A minibinder for a Thiothrix response regulator

Target, a Thiothrix response regulator or possibly one domain of it: MAKILVVDDDKLTRMMLNDALSEAGHQVIEADDGKKVATLLKQHFPHILITDIIMPDQEGIETILQMKREHPALPIIAISGHYNYLKMAETFGASAIMLKPIDEAQLLKNIDELLASL

Starting binder, 69 residues: SKEEELEKIEKDYNKPVDELIAKFKKLVDEAEEEGDDKEVSELIAEMFEKMPKLEEEYERKVKKVLGLN

Structure prediction before any mutation:
Amino acid sequence: MAKILVVDDDKLTRMMLNDALSEAGHQVIEADDGKKVATLLKQHFPHILITDIIMPDQEGIETILQMKREHPALPIIAISGHYNYLKMAETFGASAIMLKPIDEAQLLKNIDELLASL
Amino acid sequence: SKEEELEKIEKDYNKPVDELIAKFKKLVDEAEEEGDDKEVSELIAEMFEKMPKLEEEYERKVKKVLGLN
């Protein structure tokens, strides 16, 4: 069981991720934009950040940079419908990347692998 | 064959994408070392501005091979 912070401005994506992660026994904390991430990290101390890269502006990549600087041990899973933005996220420090639509089994596998390496 | 042409176009498209990301990664790292947060934000915005232009070029080449407008 882990605490997972999920950041995506699309409510349906957040709901689907919450359902999958909660069924696997994880606690889910949700945010609809990247500006809330730093506060939620301090309040909840999540083990993993899952973030969409394309939100109303460039928040996803800036969030990755900020988290790698401030919380270098925090694993980050980047998600996007666009593979080129996942390449950006990986280059800028994401620990794993996943193309939408999210494969739930692969998501849980990625989470298990990241948690095992903590 | 058209399939071979499409595969080459896709492979050739990946190179400029990777080069764009690598260029901006280097620039962002330099700006972070200087503590210039505004420059970091401007560089990321510029990278996001340039990426769709590469995608448009790729789509144009694919359409040409397929005989589409």

The target site has a nonpolar core of Ile61, Leu65, Tyr85, Met88 and Phe92, bordered by Glu62, Arg69, Asn84, Lys87 and Thr91. Two binder helices cover it, the first presenting residues 13 to 32 and the second residues 41 to 55. All structures are computed, and every effect described rests on a model's assessment of the interface rather than on measurement. Mutated residues always belong to the binder, and the residues they contact belong to the target.

Trial 1. The starting design, as parent sequence, receives tyrosine in place of Phe24, leucine in place of Val28 and glutamine in place of Phe48. Phe24 grazes Phe92, Val28 touches Leu65 and Phe92, and Phe48 lies against Gln58, Ile61, Tyr85 and Met88. The mutations are predicted to destabilize the complex greatly. No reliable binding arrangement emerges. A polar amide may suit the nonpolar core poorly, though the other mutations could contribute.

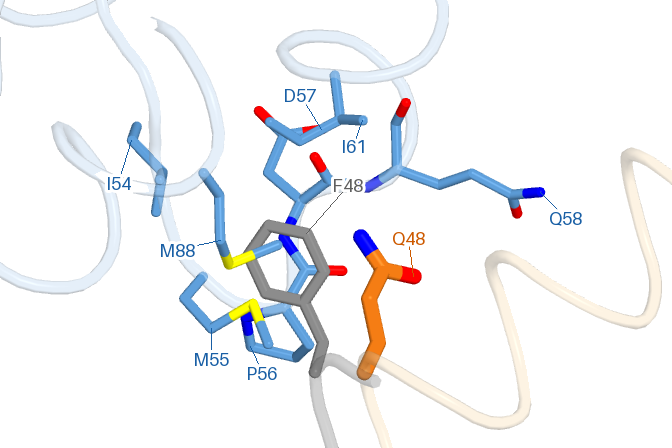
Glutamine in place of Phe48 near target Gln58, Ile61 and Met88, with the old side chain gray, the new one orange and target residues blue. Only one of the repeated predictions is pictured each time, with dashes for its possible hydrogen bonds; the description keeps to bonds found in a majority of the models.

Trial 2. Isoleucine goes in place of Tyr13, which hydrogen-bonds to Asn84, and serine in place of Lys25, which rests on Thr91 and Phe92. Predicted affinity decreases. Ile13 finds no lasting partner, and Ser25 reaches only Phe92. The loss of a hydrogen bond, of lysine's long hydrocarbon stem, or of both is the likely cause.

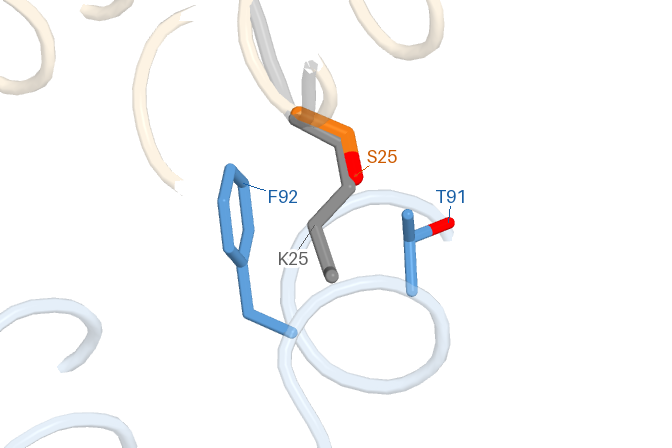
Serine in place of Lys25, with target Thr91 and Phe92.

Trial 3. This variant has methionine in place of Phe48, glutamate in place of Pro52 and isoleucine in place of Glu55. Phe48 covers Gln58, Ile61, Tyr85 and Met88, Pro52 brushes Tyr85, and Glu55 has no stable contact. It is predicted to bind more tightly and becomes the parent sequence. Met48 meets Glu59, Tyr85 and Met88, Glu52 still only brushes Tyr85, and Ile55 packs against that ring. Binder Tyr13 also gains packing with Asn84. Added nonpolar contact, flexible methionine and removal of a helical proline may each help.

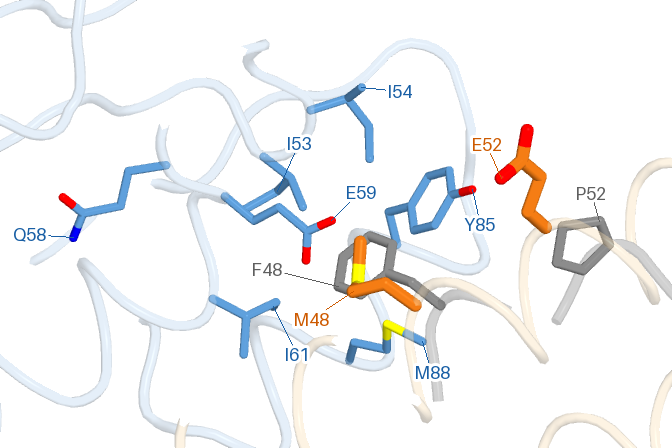
Methionine in place of Phe48 and glutamate in place of Pro52, near target Glu59, Tyr85 and Met88.

Trial 4. Histidine stands in place of Tyr13, which hydrogen-bonds and packs with Asn84, and leucine in place of Ile21, which touches Lys87, Met88 and Thr91. The result is a predicted gain, and this variant becomes the parent sequence. His13 preserves both interactions, Leu21 retains only Lys87 and Met88, and binder Ile55 gains contact with Asn84. The contacts do not clearly explain the gain, although leucine generally suits helices better than isoleucine.

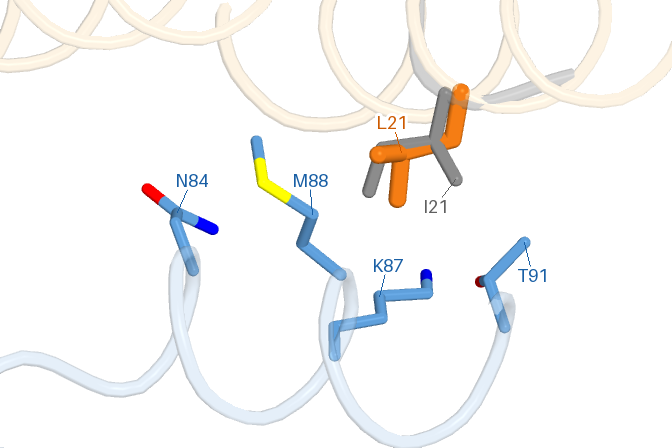
Leucine in place of Ile21, with target Lys87, Met88 and Thr91.

Trial 5. The mutations are leucine in place of Glu32, histidine in place of Ser41 and arginine in place of Glu49. Glu32 forms a salt bridge with Arg69, Ser41 hydrogen-bonds to Glu62, and Glu49 has no regular partner. Predicted affinity is essentially unchanged, and the parent sequence stays. Leu32 merely skims Leu65 and Arg69, His41 hydrogen-bonds and packs with Glu62, and Arg49 remains free. The salt bridge may be worth little, or histidine may compensate.

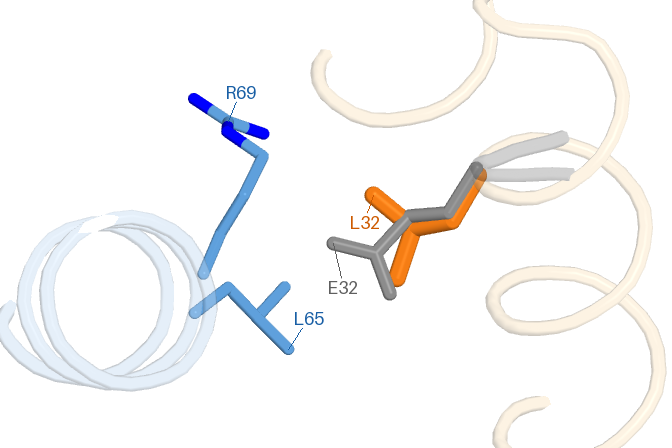
Leucine in place of Glu32, with target Leu65 and Arg69.

Trial 6. Isoleucine goes in place of Val28, aspartate in place of Glu33 and histidine in place of Ser41. Val28 touches Leu65 and Phe92, Glu33 has no steady partner, and Ser41 hydrogen-bonds to Glu62. The variant is an equivalent predicted binder and is not retained. Ile28 keeps only Phe92, and Asp33 stays free. His41 keeps the Glu62 bond and adds hydrogen bonds and packing with Gln58, which binder Ile44 also reaches. These polar bonds may do little more than replace bonds to water.

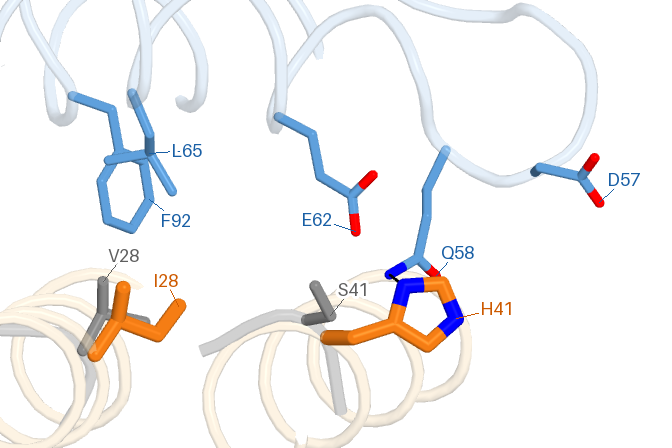
Histidine in place of Ser41 and isoleucine in place of Val28, near target Gln58, Glu62, Leu65 and Phe92.

Trial 7. Proline is put in place of Lys25, which rests on Thr91 and Phe92, and leucine in place of Ile44, which meets Ile61, Glu62 and Leu65. A large predicted loss follows. Pro25 keeps both partners, while Leu44 exchanges Leu65 for Phe92. Proline lacks a backbone amide hydrogen and may distort the first helix, though leucine's different shape could also matter.

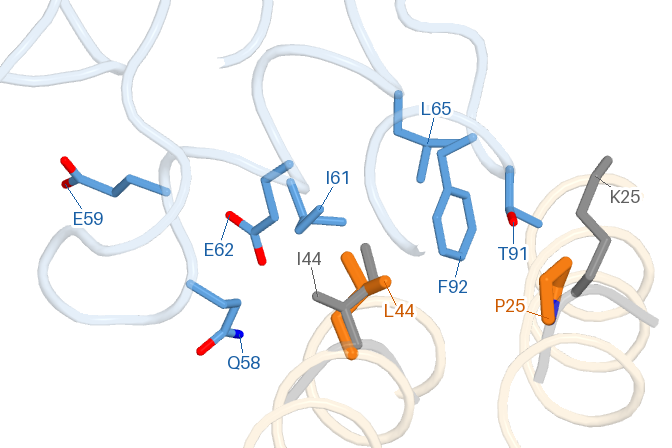
Leucine in place of Ile44 and proline in place of Lys25, near target Ile61, Leu65, Thr91 and Phe92.

Trial 8. The variant carries valine in place of Ile44, which contacts Ile61, Glu62 and Leu65, and glycine in place of Lys53, which has no stable partner. Predicted binding hardly changes, so the parent sequence stands. Val44 gives up only Leu65, and Gly53 remains out of contact. Valine shares isoleucine's branching near the backbone, which may preserve the fit.

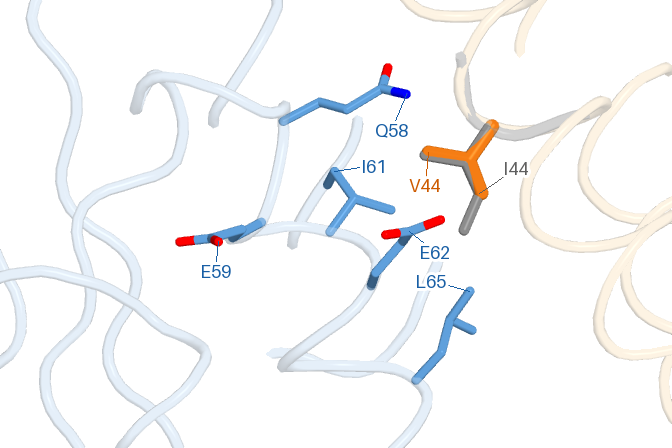
Valine in place of Ile44, with target Ile61, Glu62 and Leu65.

Trial 9. Serine goes in place of Leu21, valine in place of Phe24 and phenylalanine in place of Met47. Leu21 lies against Lys87 and Met88, Phe24 grazes Phe92, and Met47 touches Met88 and Phe92. This is a far poorer predicted binder, with no dependable placement on the target. Two smaller side chains and a rigid ring plausibly disrupt the fit around Met88 and Phe92.

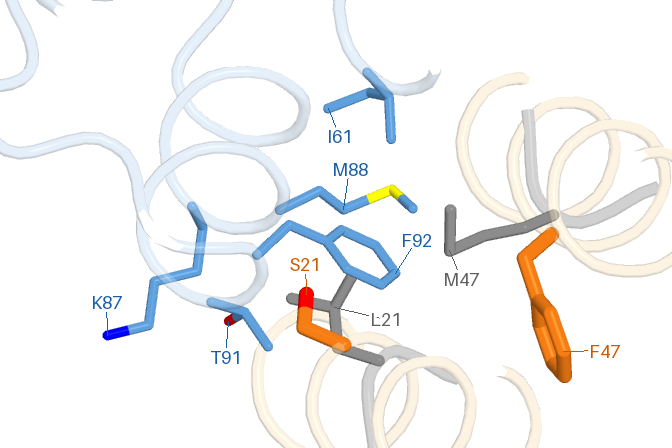
Serine in place of Leu21 and phenylalanine in place of Met47, near target Lys87, Met88 and Phe92.

Trial 10. The mutations are leucine in place of Val17, which touches Asn84, and valine in place of Ala45, which lacks a regular contact. The variant is predicted to bind more weakly. Leu17 keeps Asn84, and Val45 skims Gln58. Binder Met48 gains Pro56 and Gln58, but binder Ile44 loses Glu62 and binder Ile55 loses His82. The extra bulk may shift the second helix.

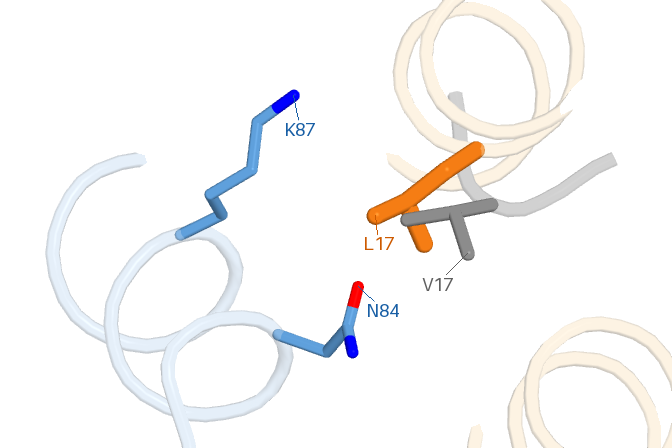
Leucine in place of Val17, with target Asn84 and Lys87.

Trial 11. Glutamate stands in place of Asp18, tyrosine in place of Met47 and proline in place of Ile55. Asp18 forms a salt bridge with Lys87, Met47 touches Met88 and Phe92, and Ile55 now spans His82, Asn84 and Tyr85. Predicted affinity decreases sharply, and the binder's placement becomes uncertain. Glutamate preserves the charge, so a crowded ring at 47 or a helical proline seems the likelier cause.

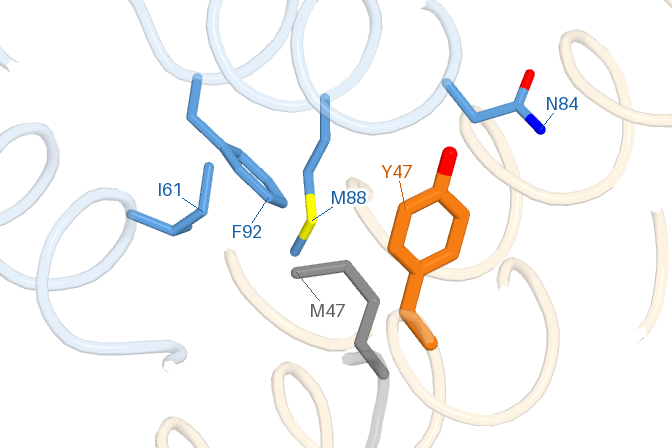
Tyrosine in place of Met47, near target Ile61, Met88 and Phe92.

Trial 12. Isoleucine goes in place of Val17, methionine in place of Leu21 and serine in place of Met48. Val17 touches Asn84, Leu21 meets Lys87 and Met88, and Met48 covers Glu59, Tyr85 and Met88. The predicted loss is large. Ile17 keeps Asn84, Met21 moves onto Met88, Thr91 and Phe92, and Ser48 only brushes Gln58 and Met88. Binder Val28 loses Leu65, and binder Ile55 loses His82. Small, polar serine probably leaves the core underfilled.

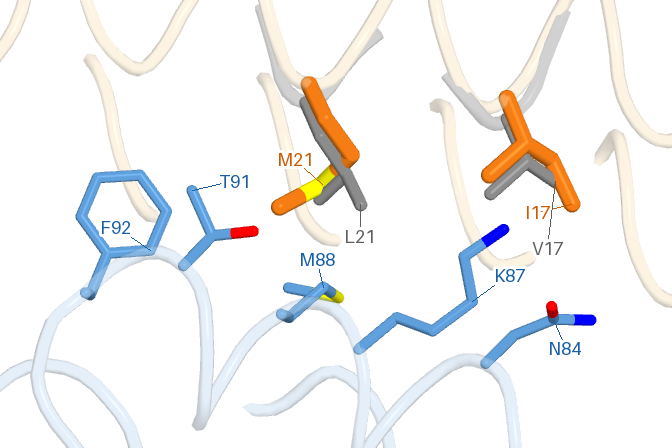
Methionine in place of Leu21 and isoleucine in place of Val17, near target Asn84, Met88 and Phe92.

Trial 13. The variant has glutamine in place of Glu32, proline in place of Met51 and arginine in place of Glu52. Glu32 pairs with Arg69, Met51 lies across Asn84, Tyr85 and Met88, and Glu52 grazes Tyr85. The mutations are predicted to destabilize the complex severely. Gln32 just reaches Leu65, Pro51 keeps only Met88, and Arg52 meets target Met55. Binder Ile55 loses His82 and Tyr85. Since the salt bridge was expendable in trial 5, proline's distortion of the helix is the stronger suspect.

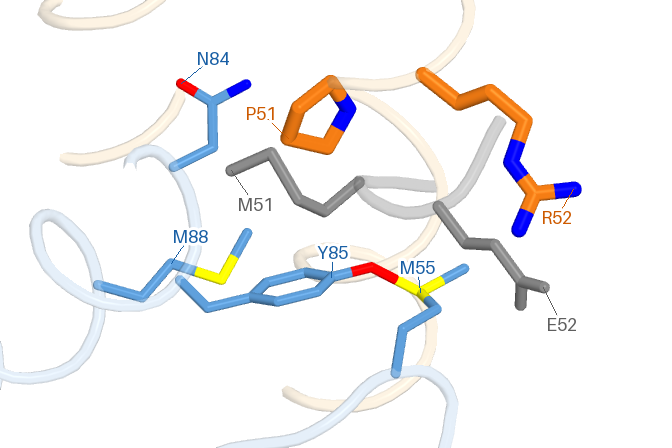
Proline in place of Met51 and arginine in place of Glu52, near target Met55, Tyr85 and Met88.

Trial 14. Tryptophan is put in place of Leu21, alanine in place of Phe24 and phenylalanine in place of Ile55. Leu21 contacts Lys87 and Met88, Phe24 skims Phe92, and Ile55 contacts His82, Asn84 and Tyr85. The variant is predicted to bind much more weakly, and no trustworthy complex emerges. The new rings may be too bulky, and alanine may remove support within the binder.

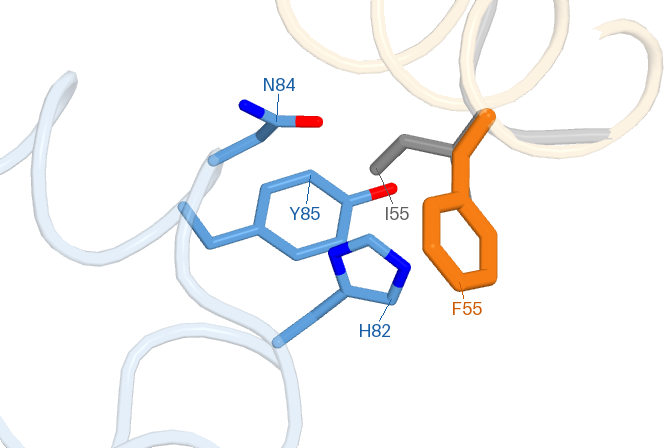
Phenylalanine in place of Ile55, overlaid on the parent sequence's complex, with target His82, Asn84 and Tyr85.

Trial 15. Histidine goes in place of Val17, tyrosine in place of Ser41 and leucine in place of Met51. Val17 touches Asn84, Ser41 hydrogen-bonds to Glu62, and Met51 spans Asn84, Tyr85 and Met88. Predicted affinity decreases greatly. His17 adds a hydrogen bond to Asn84 and contact with Lys87, Tyr41 trades Glu62 for Gln58, and Leu51 keeps methionine's partners. As in trial 10, binder Ile44 loses Glu62 and binder Ile55 loses His82, suggesting that added bulk displaces the binder.

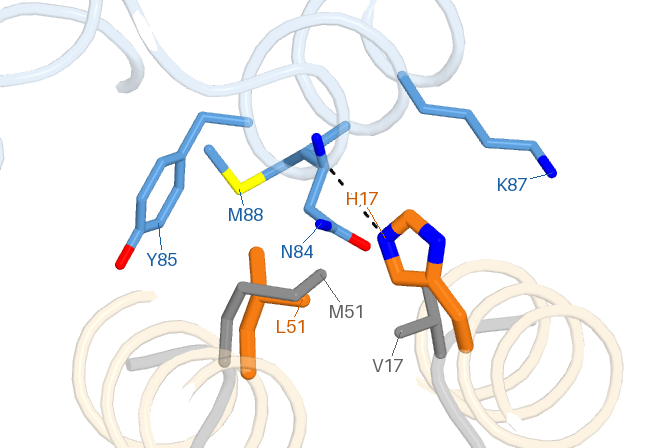
Leucine in place of Met51 and histidine in place of Val17, near target Asn84, Tyr85, Lys87 and Met88.

Trial 16. The mutations are leucine in place of Glu32, aspartate in place of Glu33 and arginine in place of Glu49. Only Glu32 has a steady partner, Arg69. The predicted effect is neutral, and the parent sequence stays. Leu32 skims Leu65 and Arg69, while Asp33 and Arg49 remain free. With no His41 to compensate, this suggests that the salt bridge contributes little.

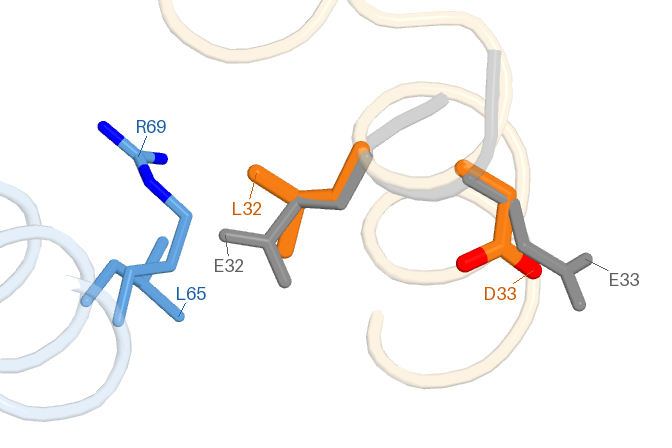
Leucine in place of Glu32 and aspartate in place of Glu33, with target Leu65 and Arg69.

The best design comes from trial 4 and carries His13, Leu21, Met48, Glu52 and Ile55. It is a far better predicted binder than the starting design, and its interface is modelled with confidence.

Final binder: SKEEELEKIEKDHNKPVDELLAKFKKLVDEAEEEGDDKEVSELIAEMMEKMEKLIEEYERKVKKVLGLN

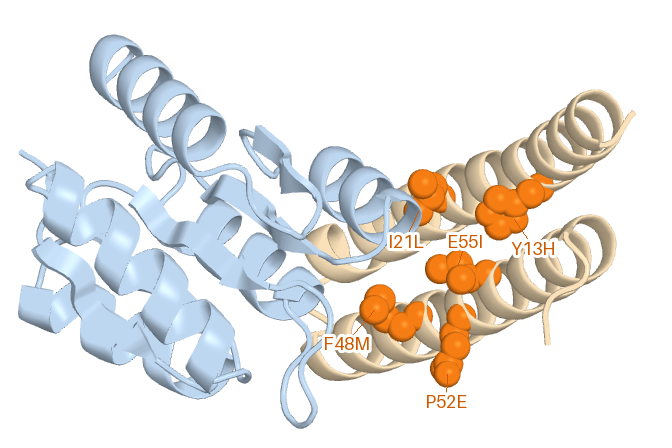
The final complex, with the target pale blue, the binder pale orange and side chains that differ from the start as orange spheres.

The predictions favor nonpolar side chains of moderate size over the target's core: binder Leu21, Met47, Met48 and Met51 around Met88, Ile55 against Tyr85, Val28 against Phe92, and isoleucine or valine at 44 against Ile61. At the rim, they favor binder His13 and a compact Val17 beside Asn84, serine or histidine at 41 for Glu62, and the long Lys25 over Thr91. Binder Asp18 pairs with Lys87, but the salt bridge from Glu32 appears optional. Phe24 is worth keeping despite its slight contact, since every variant replacing it loses a reliable placement.

Because the mutations come in groups, individual effects remain inferences. The predictions argue against proline at 25, 51 or 55, polar side chains at 48, aromatic rings at 21, 47 or 55, and added bulk at 17.